Mutational analysis of a minibinder designed against AlgR

The target was the bacterial LytT-family response regulator AlgR.

Target sequence: MDKVTQRQQIAAKTYRGVELIPTENIYYFLADQKYVSVRHKNGSVLIDETLKELEQEFGNRFIRIHRNALISLDYLDGLELVSAGQYQVRCREIDERLAVSRRHLPTLRNKIFHL

Starting binder sequence: MLRELKEVYREAARKLHEEGPETAARYFLKALEELLRRAESERDRRLVESIKARVVRGIKASEKAGDDAPFMRALFMGLFEASEELEARQ

In silico complex, binder last:
């Protein structure tokens, strides 16, 4: 895994201009069909990159937990059972919880136990 | 209902990204009212009502904070959670 060319900041184009987000401040990426929401210490911003591109670049720091979600390993705080067979991840410092898909649960669980 | 909801969220996200939060919010609330009229079950109606309530709270929080983040969370976390619930039913 080549880590020497990872961006230290992500530039987000908004309707008002460009915001620079330090990648160390990012809790998770959450996609819809066209945009990715970047949740970070100072709020949220939209980018038009894909989760696939982000996962390829940042795969050592973020893990896929859902087809639509990457979560930071630095801020991953736990894996919680919510109901029969359904799990969520919790991030440090924030209150939202993100569902873990059945497909991604085994890989996530394995990663947590080897952190 | 899931397909229609995804289309509403996609257009709202496009408007937020290209036109700003006020335009996105107006579109989203109008589209949710239309989905309420077309809802075929009480379960779908309650889901859409809960999404609308979350969006309204997010808009108000964003206005108070002077910041788009609460509205964005309402939009993207709302779709994520609704998607999971509707797909889990199938």
């Amino acid at each position: 895994m080549d880590k020497v060319t990872q961006r230290q900041q992500i530039a987000a184009k908004t309707y008002r201009g460009v915001e620079l987000i330090p990648t160390e401040n990012i809790y998770y990426f959450l996609a819809d069909q066209k945009y990715v929401s970047v949740r970070h210490k100072n709020g949220s911003v939209l980018i038009d990159e894909t989760l696939k591109e982000l996962e390829q670049e940042f795969g050592n720091r973020f893990i896929r937990i859902h087809r639509n979600a990457l979560i930071s390993l630095d801020y991953l705080d736990g894996l919680e059972l919510v109901s029969a067979g359904q799990y969520q991840v919790r991030c440090r410092e924030i209150d939202e919880r993100l569902a873990v898909s059945r497909r991604h649960l085994p890989t996530l669980r394995n990663k947590i136990f080897h952190l | 209902m899931l397909r229609e909801l995804k289309e509403v969220y996609r257009e709202a996200a496009r408007k937020l990204h290209e036109e700003g939060p006020e335009t996105a919010a107006r579109y989203f609330l109008k589209a949710l009212e239309e989905l309420l009229r077309r809802a075929e079950s009480e379960r779908d109606r309650r889901l859409v009502e809960s999404i609308k309530a979350r969006v309204v709270r997010g808009i108000k929080a964003s206005e108070k904070a002077g910041d788009d983040a609460p509205f964005m969370r309402a939009l993207f976390m709302g779709l994520f959670e609704a998607s999971e619930e509707l797909e889990a039913r199938q």

All structures and binding outcomes described here were predicted by computation, not measured.

The first design introduced G20I/M77K into the starting binder, changing a loop glycine and a methionine on helix 4. The starting binder, which served as the first template, had no reliable pose, so neither residue had assignable contacts. The pair came out behind in the prediction. The variant could not be placed reliably either, leaving no structural explanation.

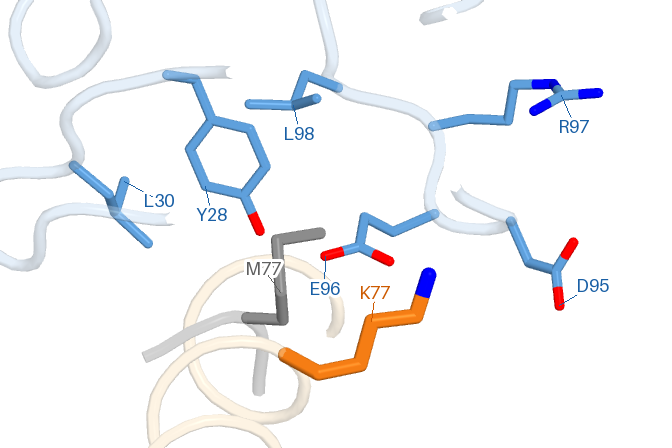
Binder mutation M77K, with the old side chain in gray, the new one in orange and target residues including L30, E96 and L98 in blue. These views use one predicted model apiece and draw its polar contacts as dashes; a bond that most other predictions lack is treated as absent in the text.

G20A/M72V/F80N changed the same loop position and two helix 4 residues, again without known contacts. This design was favored by the calculation and became the template. A defined pose emerged: V72 rested on target S44, while N80 lay against target L30 and hydrogen-bonded to target N68 and the A99 backbone. A20 made no consistent contact. The directional bonds of the asparagine may have helped orient the helix, although its contribution was not isolated.

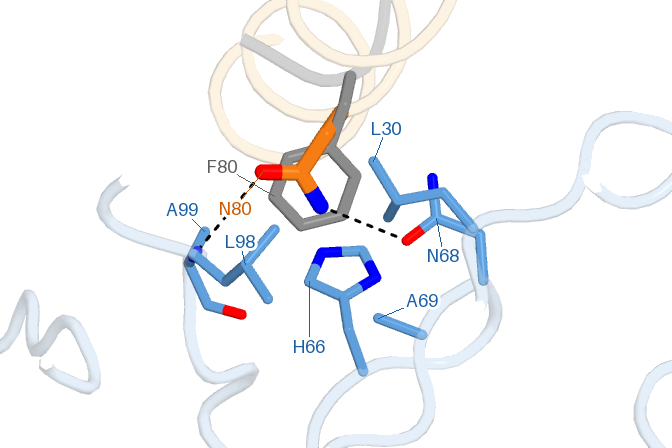
F80N with target L30, N68 and A99.

P21Y/M77L replaced a helix 2 proline that touched target Y15 and a methionine lying against target E96 and L98. The combination was predicted to be advantageous and was carried forward. Y21 had no stable partner, L77 contacted target L30 and E96, and binder N80 gained packing against target A99. A better nonpolar fit along helix 4 was one plausible cause.

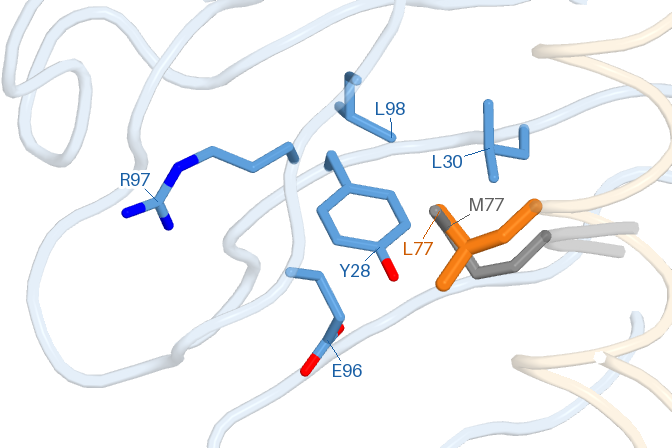
M77L beside target L30, E96 and L98.

In K6Y/A13L/F76H, the original helix 1 residues K6 and A13 had grazed target Q33 and rested on target Y35, respectively, while F76 on helix 4 sat among target L30, A31, D32, S37 and L46. The calculation strongly disfavored this design. No reliable pose remained. Histidine may have been too polar for the largely nonpolar site of F76, or the larger helix 1 residues may have crowded the interface.

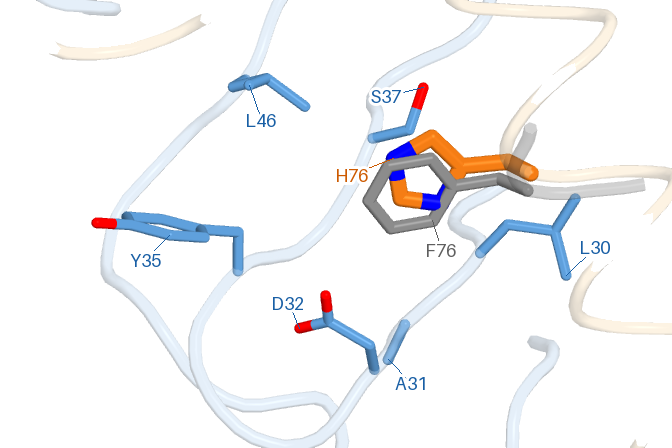
F76H among target L30, A31, D32, S37 and L46.

P70T/R73A/L77M altered three helix 4 positions. P70 had no persistent contact, R73 lay against the similarly charged target R39, and L77 touched target L30 and E96. The design came out far behind in the prediction. It lost its defined pose despite removing the charge conflict, and the loss could not be traced to any one mutation.

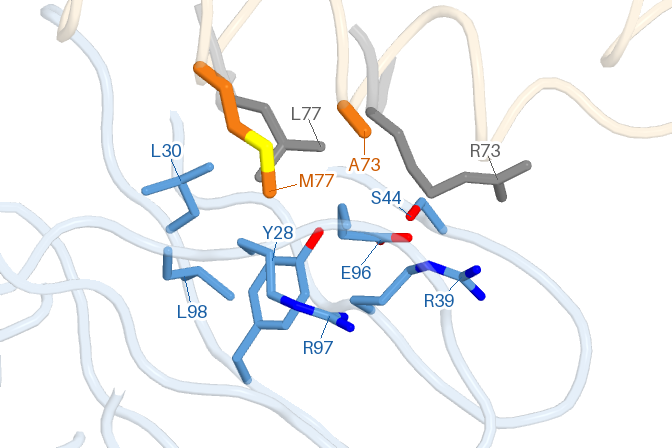
L77M and R73A near target L30, R39 and E96.

H17R/R73Q/N80F replaced a helix 1 histidine resting on target Y35 and L46, the arginine beside target R39, and the asparagine bonded to target N68 and A99. Together the mutations were predicted to be damaging. R17 formed a salt bridge with target D48 and a hydrogen bond to the K13 backbone, and Q73 bonded to target R39 and E96. F80 packed broadly but could not make the asparagine's hydrogen bonds, a loss that may have outweighed those gains.

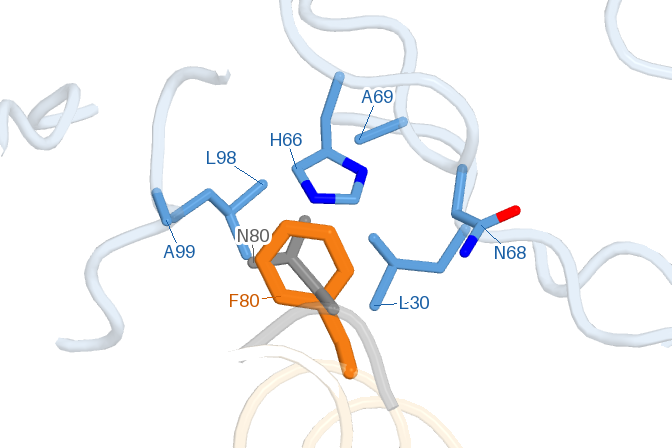
N80F with target L30, H66, N68 and A99.

H17F/N80V placed nonpolar side chains at two of those positions, replacing the histidine on target Y35 and L46 and the hydrogen-bonding asparagine. The pair was disfavored by the calculation. F17 extended its reach to target K13, I47 and D48, but V80 touched only target H66, and binder E84 no longer rested on target A99. The result again suggested that a polar amide suited position 80.

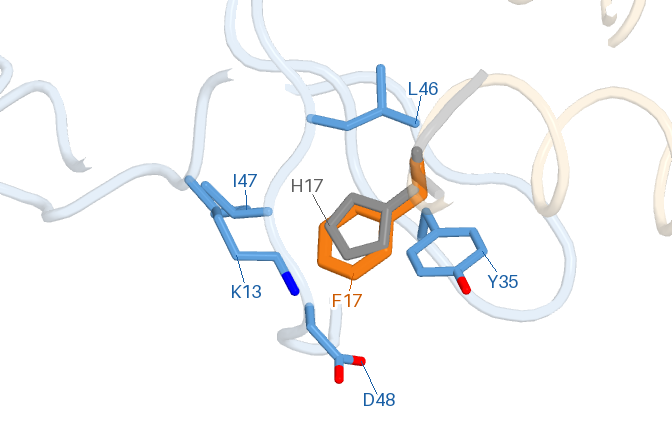
H17F near target K13, Y35, L46 and D48.

R73K/E84L exchanged the arginine next to target R39 and a helix 4 glutamate that hydrogen-bonded to target H66 and touched A99. The mutations were predicted to be tolerated, with essentially no change, and were not retained. K73 preserved the charge conflict, while L84 gave up the hydrogen bond and lay against target A99 and S101, possibly an even trade.

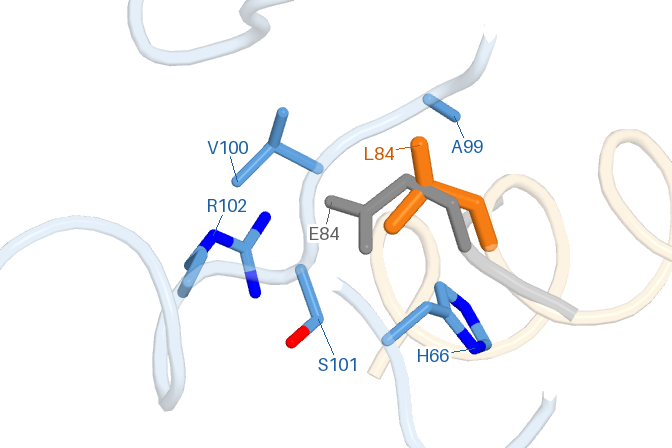
E84L beside target H66, A99 and S101.

Y9H/H17Y swapped two ring side chains on helix 1, where Y9 only brushed target D32 and H17 contacted target Y35 and L46. This design came out ahead in the prediction and became the template. H9 hydrogen-bonded to D32, and Y17 kept both partners of the histidine. Binder R10, F76 and E84 also gained contacts with target K34, Y35 and S101, respectively, suggesting that both helices had settled more closely.

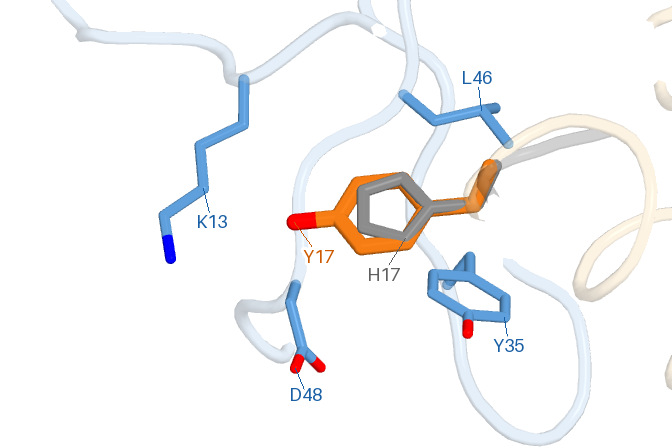
H17Y against target Y35 and L46.

D67N/R73T/L79H changed a loop aspartate with no regular partner, the arginine facing target R39, and a helix 4 leucine against target D32. The calculation favored the set, and all three mutations were kept. In a shifted pose, N67 met target N42 and G43, T73 hydrogen-bonded to target Y28 and touched L30, and H79 bonded to target D32. Binder K6 gained a hydrogen bond to target Q33, while H9 lost its bond to D32. Relief of repulsion may have helped, but earlier designs carrying A73 or Q73 had also removed the charge, so the new polar pairings probably mattered as well.

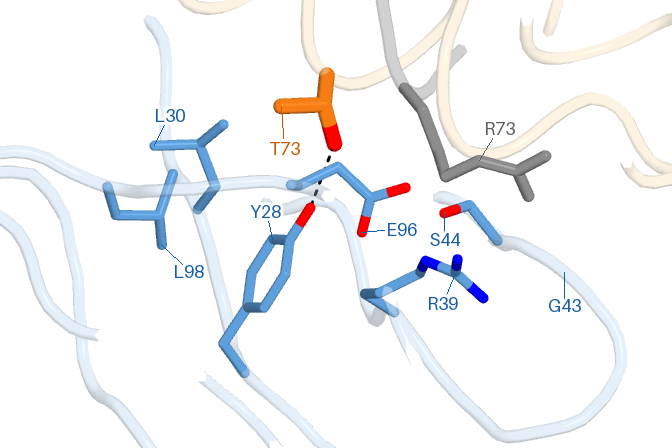
R73T with target Y28, L30 and R39.

Y17R/D68N replaced the tyrosine on target Y35 and L46 and a helix 4 aspartate in marginal contact with target G43 and S44. The pair was predicted to be advantageous and entered the template. R17 retained the packing, formed a salt bridge with target D48 and made a backbone-to-backbone hydrogen bond with target Y15. Binder N68 bonded to the backbone of target S44. Arginine's long nonpolar stem and charged tip appeared to suit this site, and its earlier appearance alongside R73Q/N80F may have masked a benefit.

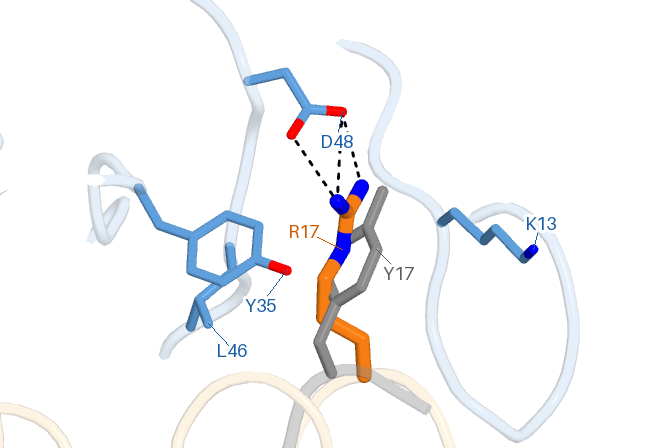
Y17R with target Y35, L46 and D48.

E19M/A69Q altered a loop glutamate that skimmed target Y15 and a helix 4 alanine tucked against target R39 and G43. The design fell far behind the template in the prediction. Q69 added hydrogen bonds to target R39 and E96, but binder N67 lost contact with target N42 and G43. The longer side chain may have pushed the neighboring loop away from the target.

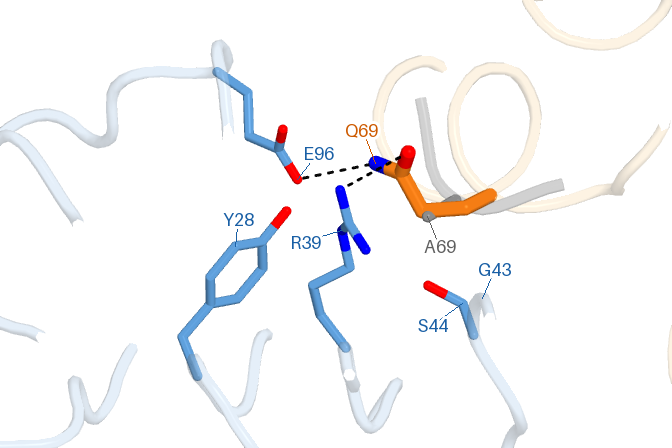
A69Q near target R39, G43, S44 and E96.

E18R/N67Q/E87Q changed a helix 1 glutamate lightly touching target Y15, the asparagine on target N42 and G43, and a helix 4 glutamate salt-bridged to target R67. These mutations were predicted to be severely damaging. The binder adopted a different pose, with Q67 against target L98 and A99, Q87 grazing target R16 and R18 unengaged. Losing the salt bridge while raising the net charge may have destabilized the previous arrangement.

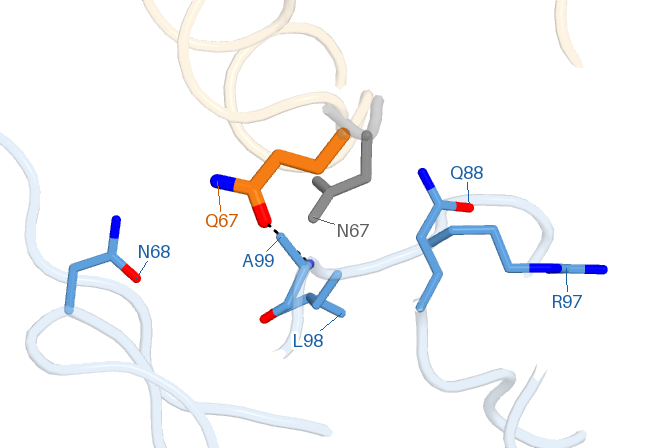
N67Q near target L98 and A99, with the earlier binder laid onto the variant's pose.

R14L/L16W modified helix 1, where R14 made only slight contact with target Y35 and L16 rested on target L46. The pair was heavily disfavored by the calculation. L14 settled against Y35 and W16 spread over target S44, V45 and L46, but binder R17 lost its packing on Y35 and H79 its hydrogen bond to target D32. The added nonpolar contacts seemed to displace more useful ones.

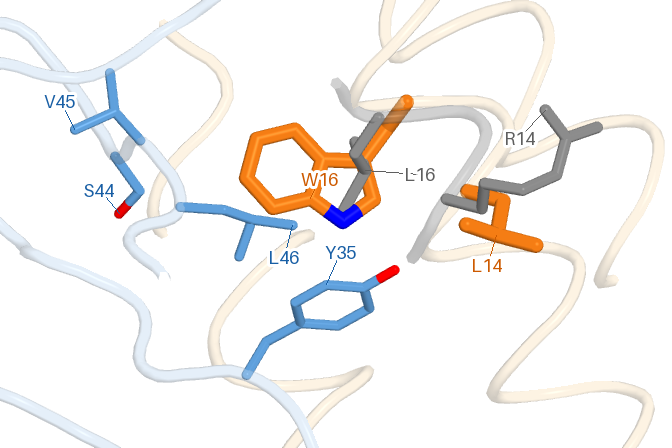
L16W and R14L with target Y35, S44, V45 and L46.

A69F/E87S replaced the alanine against target R39 and G43 and the glutamate paired with target R67. The prediction put this design far behind. No dependable pose was obtained. Crowding at position 69 and loss of the salt bridge were both consistent with earlier designs, but could not be separated.

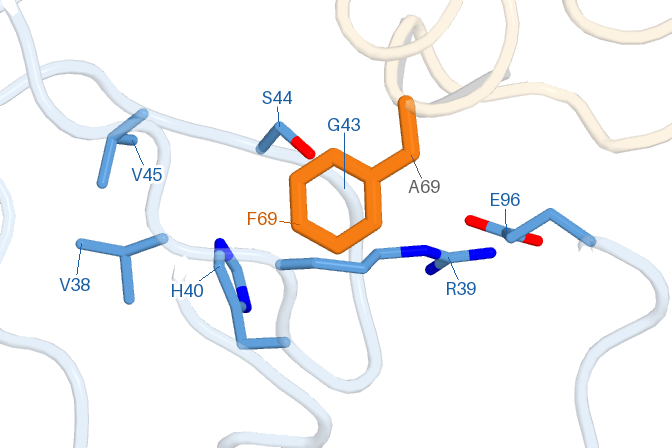
A69F near target R39, G43 and S44, with the variant laid onto the earlier design's pose.

H79R/N80K changed adjacent helix 4 residues. H79 hydrogen-bonded to target D32, and in this template N80 bonded to the backbone of target A31 and touched target N68. The mutations were predicted to be highly damaging. R79 bonded instead to target Q33, and K80 to target H66. The longer, more flexible side chains probably fitted less well than the compact polar pair.

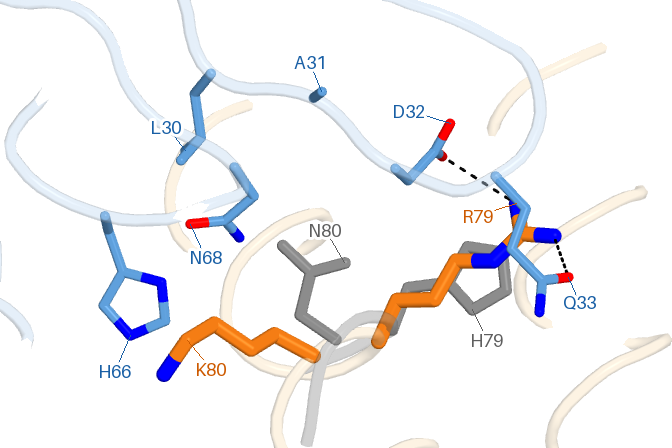
N80K and H79R with target A31, D32, Q33 and H66.

R17E/E18D reversed the charge of the residue salt-bridged to target D48 and shortened the glutamate at the edge of target Y15. The calculation disfavored the pair by a wide margin. The binder took another pose, in which E17 lay against target K34 and near the likewise negative D32, while D18 had no lasting contact. Turning attraction to D48 into repulsion was a likely cause.

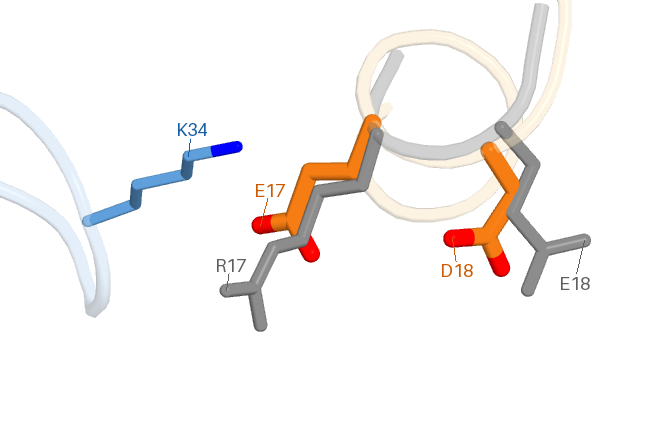
R17E and E18D with target K34, with the earlier binder laid onto the variant's pose.

A13E/V72I/L77F enlarged three residues that rested on target Y35, S44 and L30, respectively. This design came out far behind in the prediction. It could not be placed with confidence, so no contacts explained the result, although overfilling these sites or burying a charge at position 13 was plausible.

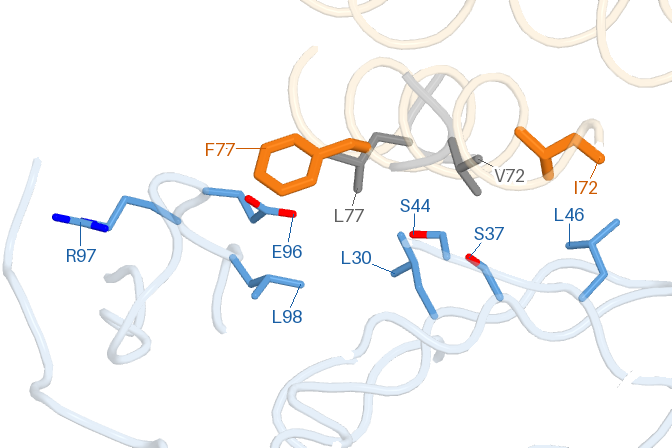
L77F and V72I near target L30, S44 and L46.

The best design overall was the template established by Y17R/D68N. It carried Y9H/H17R/G20A/P21Y/D67N/D68N/M72V/R73T/M77L/L79H/F80N, had a confidently modelled interface and came out far ahead of the starting binder in the prediction.

Final binder sequence: MLRELKEVHREAARKLREEAYETAARYFLKALEELLRRAESERDRRLVESIKARVVRGIKASEKAGNNAPFVTALFLGHNEASEELEARQ

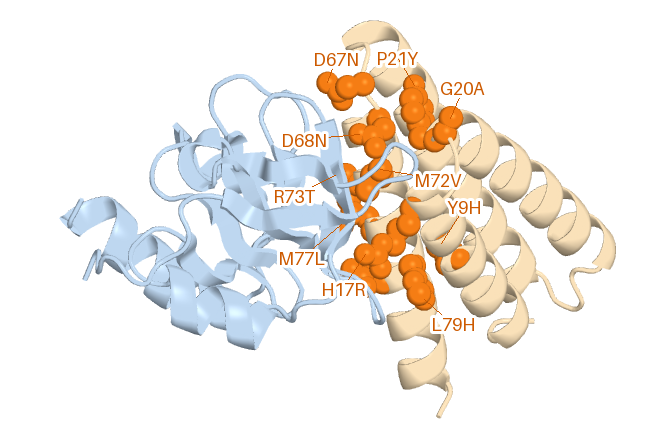
The final complex, with the target in pale blue, the binder in pale orange and side chains that differ from the start as orange spheres.

Taken together, the predictions favored a nonpolar center on binder helix 4, with F76 seated among target L30, A31, Y35 and L46, L77 on target L30 and V72 on target S44. Around it they favored compact polar residues: T73 for target Y28, H79 for target D32, and asparagines at binder positions 67, 68 and 80 for target N42/G43, the S44 backbone and the A31 backbone, respectively. Helix 1 contributed A13 and L16 against target Y35 and L46, and K6 bonded to target Q33. Complementary charges completed the interface, with binder R17 facing target D48 and binder E87 facing target R67.

The predictions disfavored designs that enlarged binder positions 13, 16 or 69, replaced F76 or N80, made position 17 acidic or removed the charge at position 87. Because every design combined mutations, these individual preferences remained inferences. Added packing or hydrogen bonds often failed to compensate in the calculation when established contacts were lost.